# Tuning a nanobody against a putative pterin-4-alpha-carbinolamine dehydratase

The target is a putative pterin-4-alpha-carbinolamine dehydratase from Bacteroidota.

Target sequence: MKKLSEQEIESQLAKLDGWDYANGAIETSFEFKDFKETFSVMTRIAFECEAQGHHPDWSNVYNSLHIRLNTHDVGGLTEKDFKLAHSIEAIIESE

Starting nanobody, numbered sequentially rather than by an antibody scheme: EVQLVESGGGLVQPGGSLRLSCAASGRGTYINIMAWYRQAPGKGRELVAGINRDGSTIYADSVKGRFTISRDNAKNTLYLQMNSLRPEDTAVYYCAAIRSLSVDIDNIGPSTFKYWGQGTLVTVSS

Predicted complex (target, then binder):
Amino acid sequence: MKKLSEQEIESQLAKLDGWDYANGAIETSFEFKDFKETFSVMTRIAFECEAQGHHPDWSNVYNSLHIRLNTHDVGGLTEKDFKLAHSIEAIIESE
Amino acid sequence: EVQLVESGGGLVQPGGSLRLSCAASGRGTYINIMAWYRQAPGKGRELVAGINRDGSTIYADSVKGRFTISRDNAKNTLYLQMNSLRPEDTAVYYCAAIRSLSVDIDNIGPSTFKYWGQGTLVTVSS
Repeated sequence: MKKLSEQEIESQLAKLDGWDYANGAIETSFEFKDFKETFSVMTRIAFECEAQGHHPDWSNVYNSLHIRLNTHDVGGLTEKDFKLAHSIEAIIESE
Repeated sequence: EVQLVESGGGLVQPGGSLRLSCAASGRGTYINIMAWYRQAPGKGRELVAGINRDGSTIYADSVKGRFTISRDNAKNTLYLQMNSLRPEDTAVYYCAAIRSLSVDIDNIGPSTFKYWGQGTLVTVSS
């Protein structure tokens, strides 16, 4: 599992709208119609996390979802973080 | 993906008023900063006003005291109240938005924003 360089991170972020890089992690927020929709989306994301073997540090308050991704084993970011971020965005875009 | 749709443009006499609206839509959309830009024929896009989620604002010097930006976070809708309109305010007005939480309202330019509406024409003429 390869820790990404700053140049590699910048390149990956250019392909990933709305995510911020700081302190060895990437983060974003989402806002949905209500709690039912938010929890439903979180459930779909959770199944994808299990399929990829990679899990976020995340929080939910009512219709708000904040997601933080990093790879603890390397103390930074790997391809797994960006793969999961793209999967999360795809899940949210789908019906 | 954030979609922006502007409305409220039209023809108005000098000294008149218009109120522009911009509706933002998209599943899971969280928008940090929204702004109005305008583009007159043959010119680049220039900032008119910007506003973040906490209500902090920025205005171009040319519109201070005449224009008021506001937003309704619950509806993801941006507004621009334009008073005391002048012929030089004639332009296509664009709504712009960015999701990124790290962008500072004091450091925004046209390249800052990822999402743009198609624009609404404001014509100020006798």

Every verdict on binding here, like every structure, is computed rather than measured.

## The CDR loops and the target's charged surface

After Y30N+R53N, how well does the nanobody bind? Probably far less well than the starting sequence, which remains the working design. The binder's Tyr30, in CDR1, rests against target Ser29, Phe30 and Glu31, while its Arg53, in CDR2, forms a salt bridge with that glutamate. Asparagine offers neither a broad ring nor a charge, which may explain the drop, but the mutant cannot be placed reliably on the target.

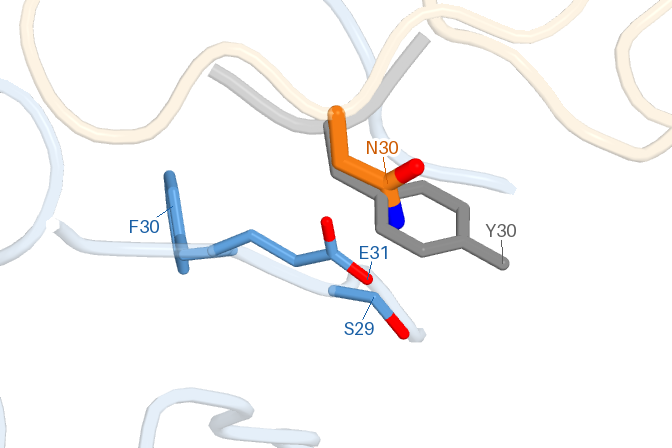
Y30N beside target Ser29, Phe30 and Glu31, with the old side chain gray, the new one orange and target residues blue. The close-ups each come from a single predicted structure, whose polar contacts are dashed; only those that persist from model to model count as bonds in the text.

Is R99H+K114R tolerated without loss of affinity? No, predicted affinity falls. In CDR3, Arg99 forms salt bridges with target Asp17 and Glu89, and the shorter, mostly neutral histidine makes neither. The nanobody shifts, with its new Arg114 reaching target Glu10 and Leu13. These fresh contacts apparently do not make up for the old arrangement.

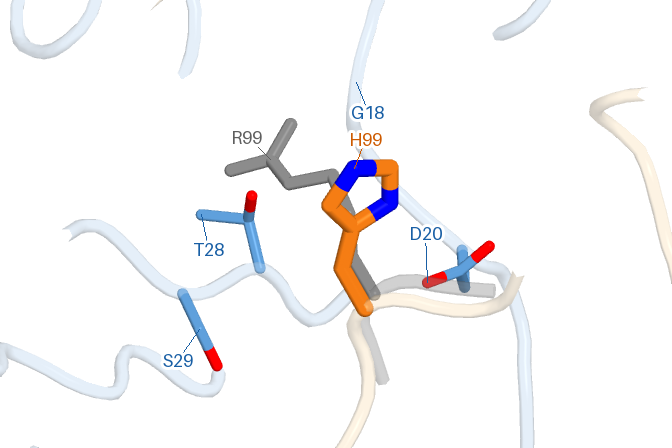
R99H near target Gly18, Asp20 and Ser29, with the old binder laid onto the new pose.

Is R27K+R53S positive, negative or neutral for affinity? Negative, the prediction says. Binder Arg27 pairs with target Glu37 and hydrogen-bonds to the backbone of target Ser94. Lysine keeps the charge with less reach, while serine at 53 cannot form the salt bridge to target Glu31. Either could matter, and no dependable structure emerges to separate them.

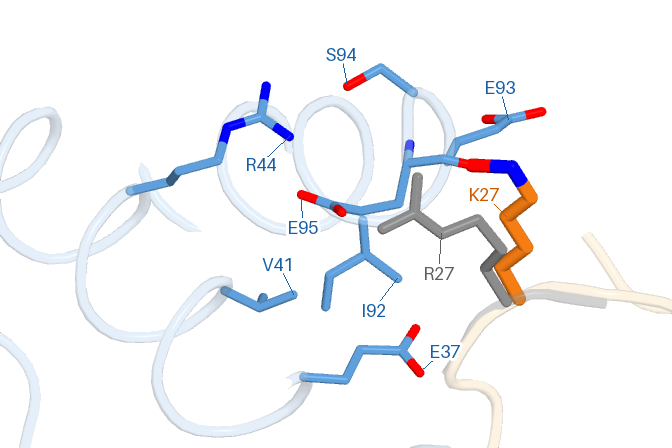
R27K among target Glu37, Arg44, Ser94 and Glu95.

## CDR3 along target Asp17 and Asp20

Does L101I+Y115P bring stronger binding than the working design? No, modelled binding is about the same. Binder residue 101 holds target Asp20 through its backbone, which isoleucine does too. Pro115 gives up the tyrosine's hydrogen bond and packing with target Asp17, and binder Arg99 loses its salt bridge there, so these contacts seem dispensable.

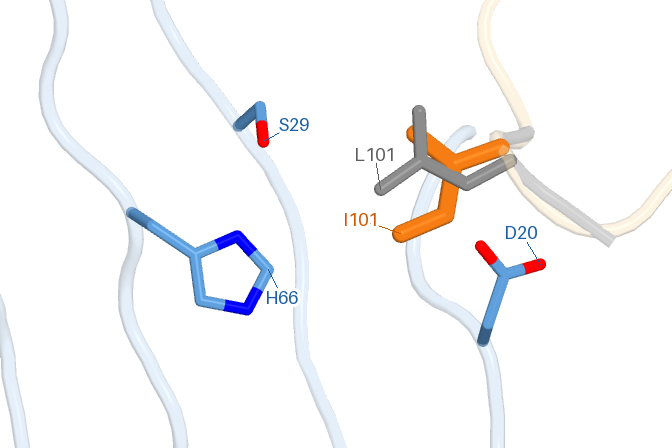
L101I near target Asp20, Ser29 and His66.

Would one expect S100P+L101P to bind less well than the working design? No, comparable binding is expected. Both positions lose their hydrogen bonds to target Asp20, but binder Pro100 gains a backbone hydrogen bond with target Gly18, and Pro101 leans on the aspartate. The trade appears even, although binder Arg99 again loses its salt bridge to target Asp17.

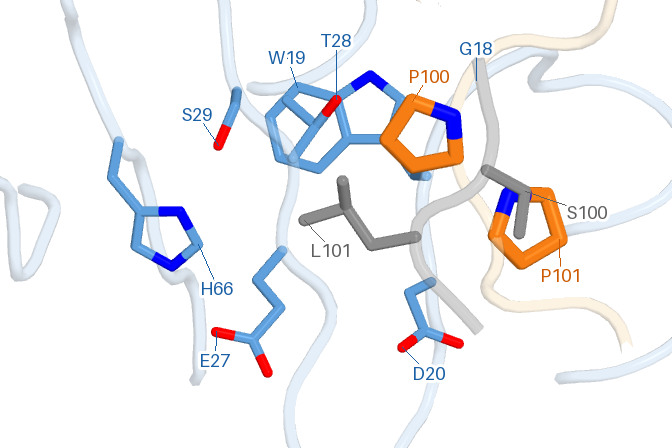
S100P+L101P near target Gly18, Trp19 and Asp20.

## Around the target's Glu31 strand

How well does the nanobody bind after G28A+R53Y? Less well than before, by prediction. Binder Gly28 bonds backbone to backbone with target Glu31, the residue that binder Arg53 also holds. A methyl group might crowd this approach, and tyrosine lacks the positive charge, but the mutant's placement is too uncertain to confirm either idea.

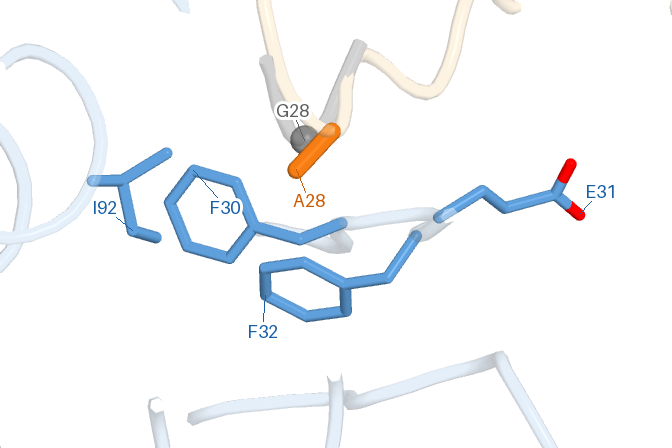
G28A beside target Phe30, Glu31 and Phe32.

Can the binder take R27Y+G28A without losing affinity? No, computed affinity drops. Its Tyr27 nestles against target Phe32, Ile92 and Glu95, and swaps the salt bridge with target Glu37 for a hydrogen bond. Binder Ala28 keeps the backbone bond to target Glu31. With so much contact kept or added, the structure offers no clear explanation.

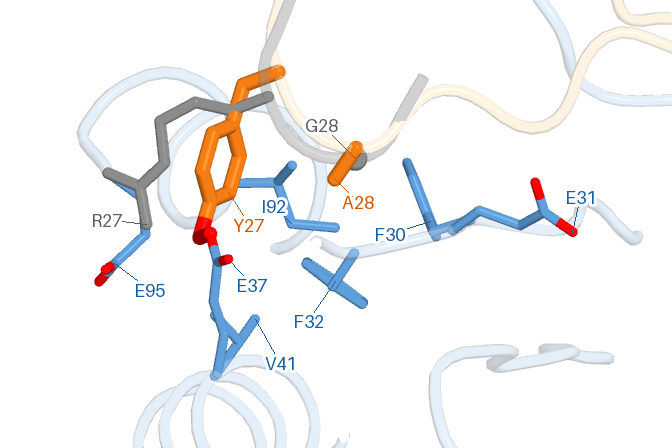
R27Y+G28A among target Glu31, Phe32, Glu37 and Ile92.

## The target's Asp17 loop and neighboring strands

How does R99T+L101N rate for affinity: positive, negative or neutral? Strongly negative, in the prediction. The mutant finds no convincing position on the target. Since binder position 101 has accepted isoleucine and proline, suspicion falls on the loss of Arg99 and its long reach to target Glu89, though the pair does not isolate it.

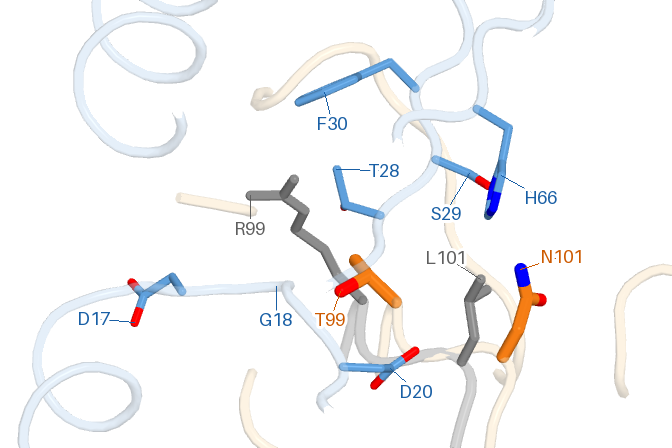
R99T+L101N near target Asp17, Gly18, Asp20 and Ser29.

Does T29L+K114R strengthen binding? Yes, stronger binding is predicted, and this mutant becomes the working design. Where binder Lys114 only grazes target Asp17, arginine lies against it and forms a salt bridge. Binder Leu29 retains the backbone bond to target Glu31, and nearby Arg27 now touches target Ile92. Either change could supply the gain.

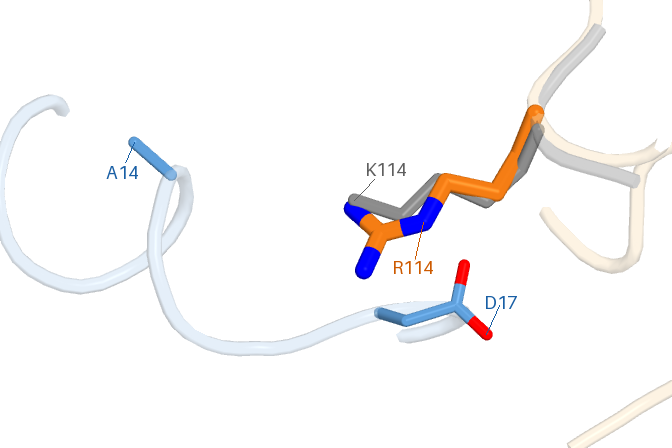
K114R beside target Ala14 and Asp17.

Should we anticipate weaker binding from G28V+D106Y? Yes, much weaker binding is expected. Binder positions 28 and 29 both lose their backbone bonds to target Glu31, while position 106 has no lasting contact before or after. Branched valine plausibly disturbs a loop shape that glycine adopts easily.

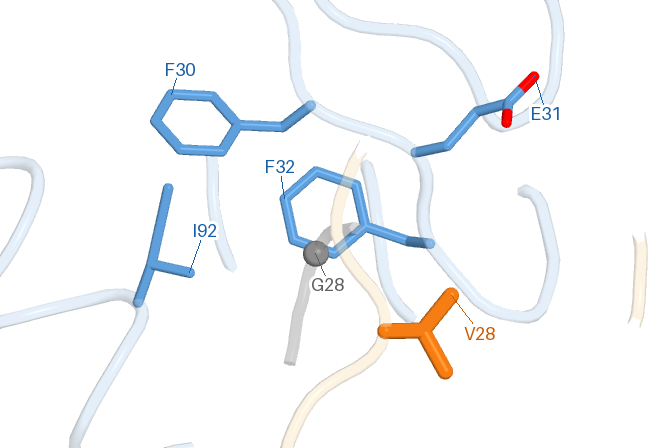
G28V beside target Phe30, Glu31 and Phe32.

With L29I+R114K, how well does the nanobody bind? About as well as the working design, the prediction suggests. Binder Ile29 loses the backbone bond and merely brushes target Glu31, and Lys114 gives up the salt bridge to target Asp17. That bridge therefore looks optional, and a hydrophobic residue at 29 may have contributed to the earlier gain. Leu29 and Arg114 stay.

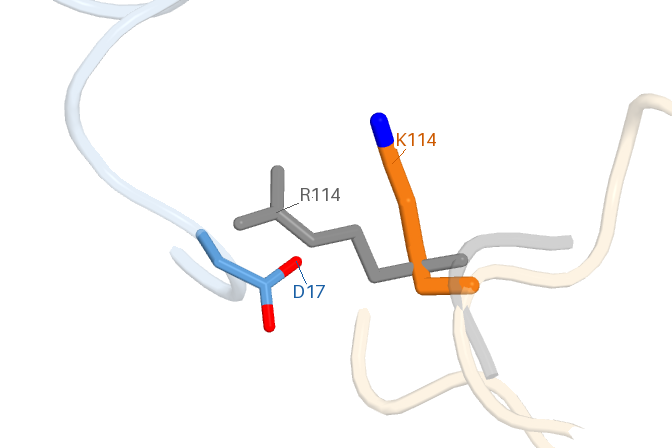
R114K beside target Asp17.

Does affinity survive R53K+R99Q? No, a large loss is predicted, with no trustworthy bound structure. Lysine preserves the charge facing target Glu31, though not arginine's forked hydrogen-bonding group. Glutamine removes the charge facing target Asp17 and Glu89. This fits an important role for binder Arg99, without clearing the change at 53.

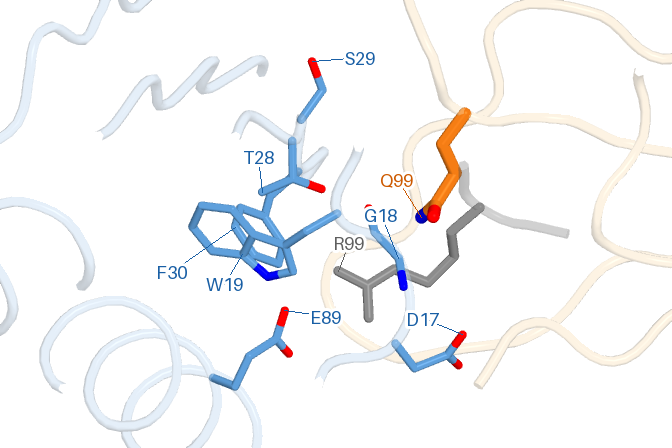
R99Q near target Asp17, Gly18 and Glu89.

Is the effect of R114Y+Y115H on affinity positive, negative or nil? Negative, as modelled. Binder His115 keeps the hydrogen bond and packing with target Asp17, while Tyr114 touches that aspartate without a salt bridge. Lysine manages without the bridge too, so the cost may lie in losing the positive charge or adding a bulky ring.

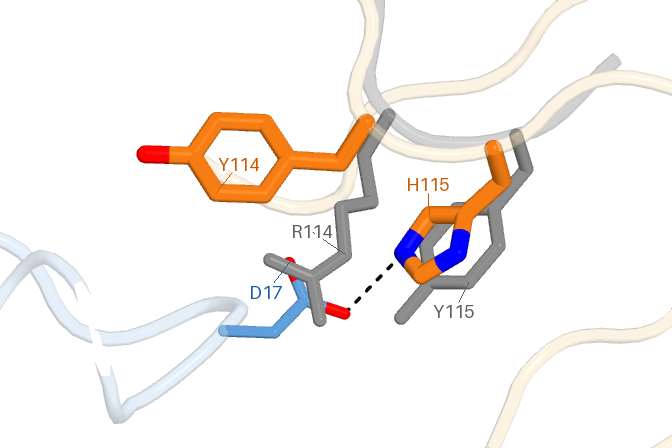
R114Y+Y115H beside target Asp17.

## The target's strands at Asp20 and Glu31

Does S100Q+S102M bind more strongly than the working design? Yes, predicted binding improves, and both changes are carried forward. The serines' side-chain hydrogen bonds to target Asp20 give way to packing: binder Gln100 lies against target Gly18 and Asp20, and Met102 extends to target Ala22 while keeping its backbone bond. Longer side chains may cover this strand better. The gain comes even though binder Arg27 loses its salt bridge to target Glu37.

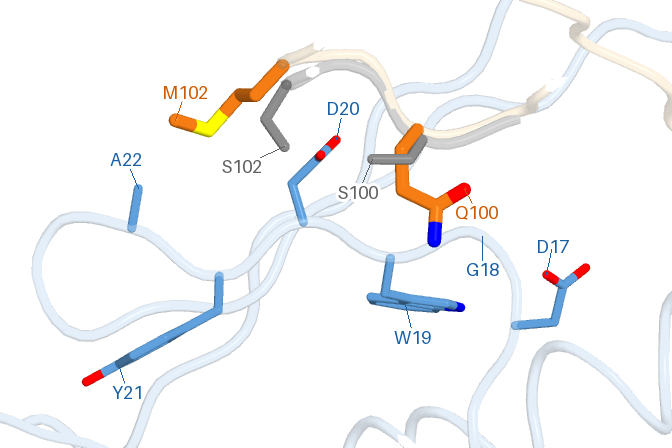
S100Q+S102M along target Gly18, Asp20 and Ala22.

Would I98V+L101R be expected to weaken binding? No, better binding is expected, and this becomes the working design. Binder Arg101 keeps the backbone bond to target Asp20, hydrogen-bonds to target Ser29 where leucine only touches it, and reaches target His66. A long side chain with a polar tip seems to suit this patch. Binder residue 98 makes no stable contact in either form, though valine could help indirectly.

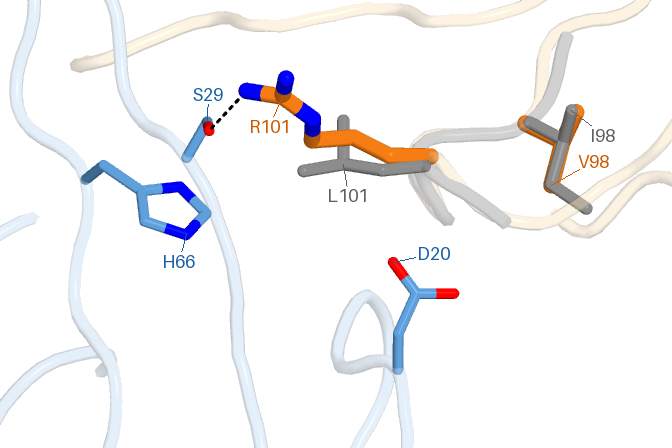
I98V+L101R with target Asp20, Ser29 and His66.

After G28N+P110L, how well does the nanobody bind? Far less well, according to the prediction. Binder Asn28 rests on target Phe32 but loses the backbone bond to target Glu31. Binder position 110 has no steady contact either way, and Arg99 loses its salt bridge to target Asp17, a loss tolerated earlier. Replacing the glycine is the likelier cause.

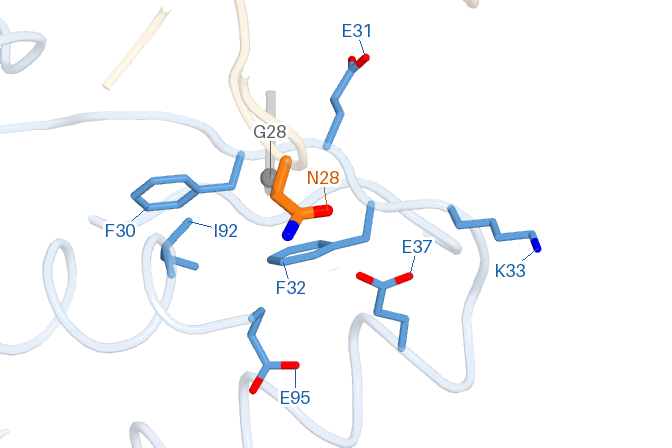
G28N near target Phe30, Glu31 and Phe32.

## The whole interface

The best design carries T29L+I98V+S100Q+L101R+S102M+K114R. It is predicted to bind far better than the start, with a confidently modelled interface.

Final sequence: EVQLVESGGGLVQPGGSLRLSCAASGRGLYINIMAWYRQAPGKGRELVAGINRDGSTIYADSVKGRFTISRDNAKNTLYLQMNSLRPEDTAVYYCAAVRQRMVDIDNIGPSTFRYWGQGTLVTVSS

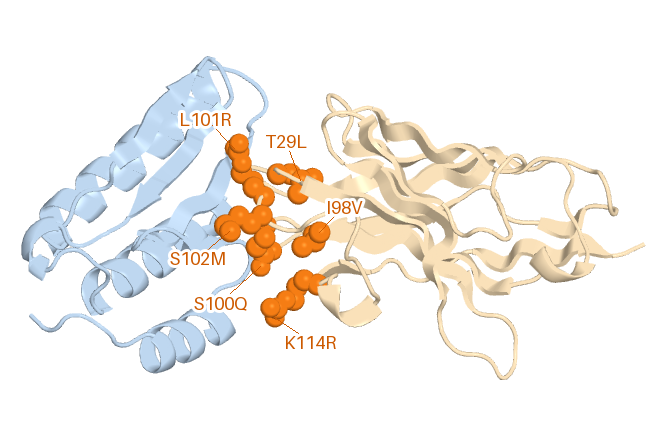
The final complex, with the target pale blue, the binder pale orange and side chains that differ from the start as orange spheres.

Because the changes come in pairs, preferences at single positions are inferences. The predictions favor a binder that lays its backbone against the target's strands and meets nearby acidic residues with arginine. That means Gly28 against target Glu31, Tyr30 packed alongside, Arg53 paired with the same glutamate, and Arg99 between target Asp17 and Glu89.

Around target Asp20, they favor longer side chains on the binder: glutamine at 100, arginine at 101 reaching target Ser29 and His66, and methionine at 102 covering target Ala22. Binder position 29 does well with leucine or isoleucine and position 114 with a positive charge, while Tyr115 appears replaceable.

They argue against enlarging the binder's Gly28 or giving up its Arg27, Tyr30, Arg53 or Arg99, since every mutant that does so has weaker predicted binding.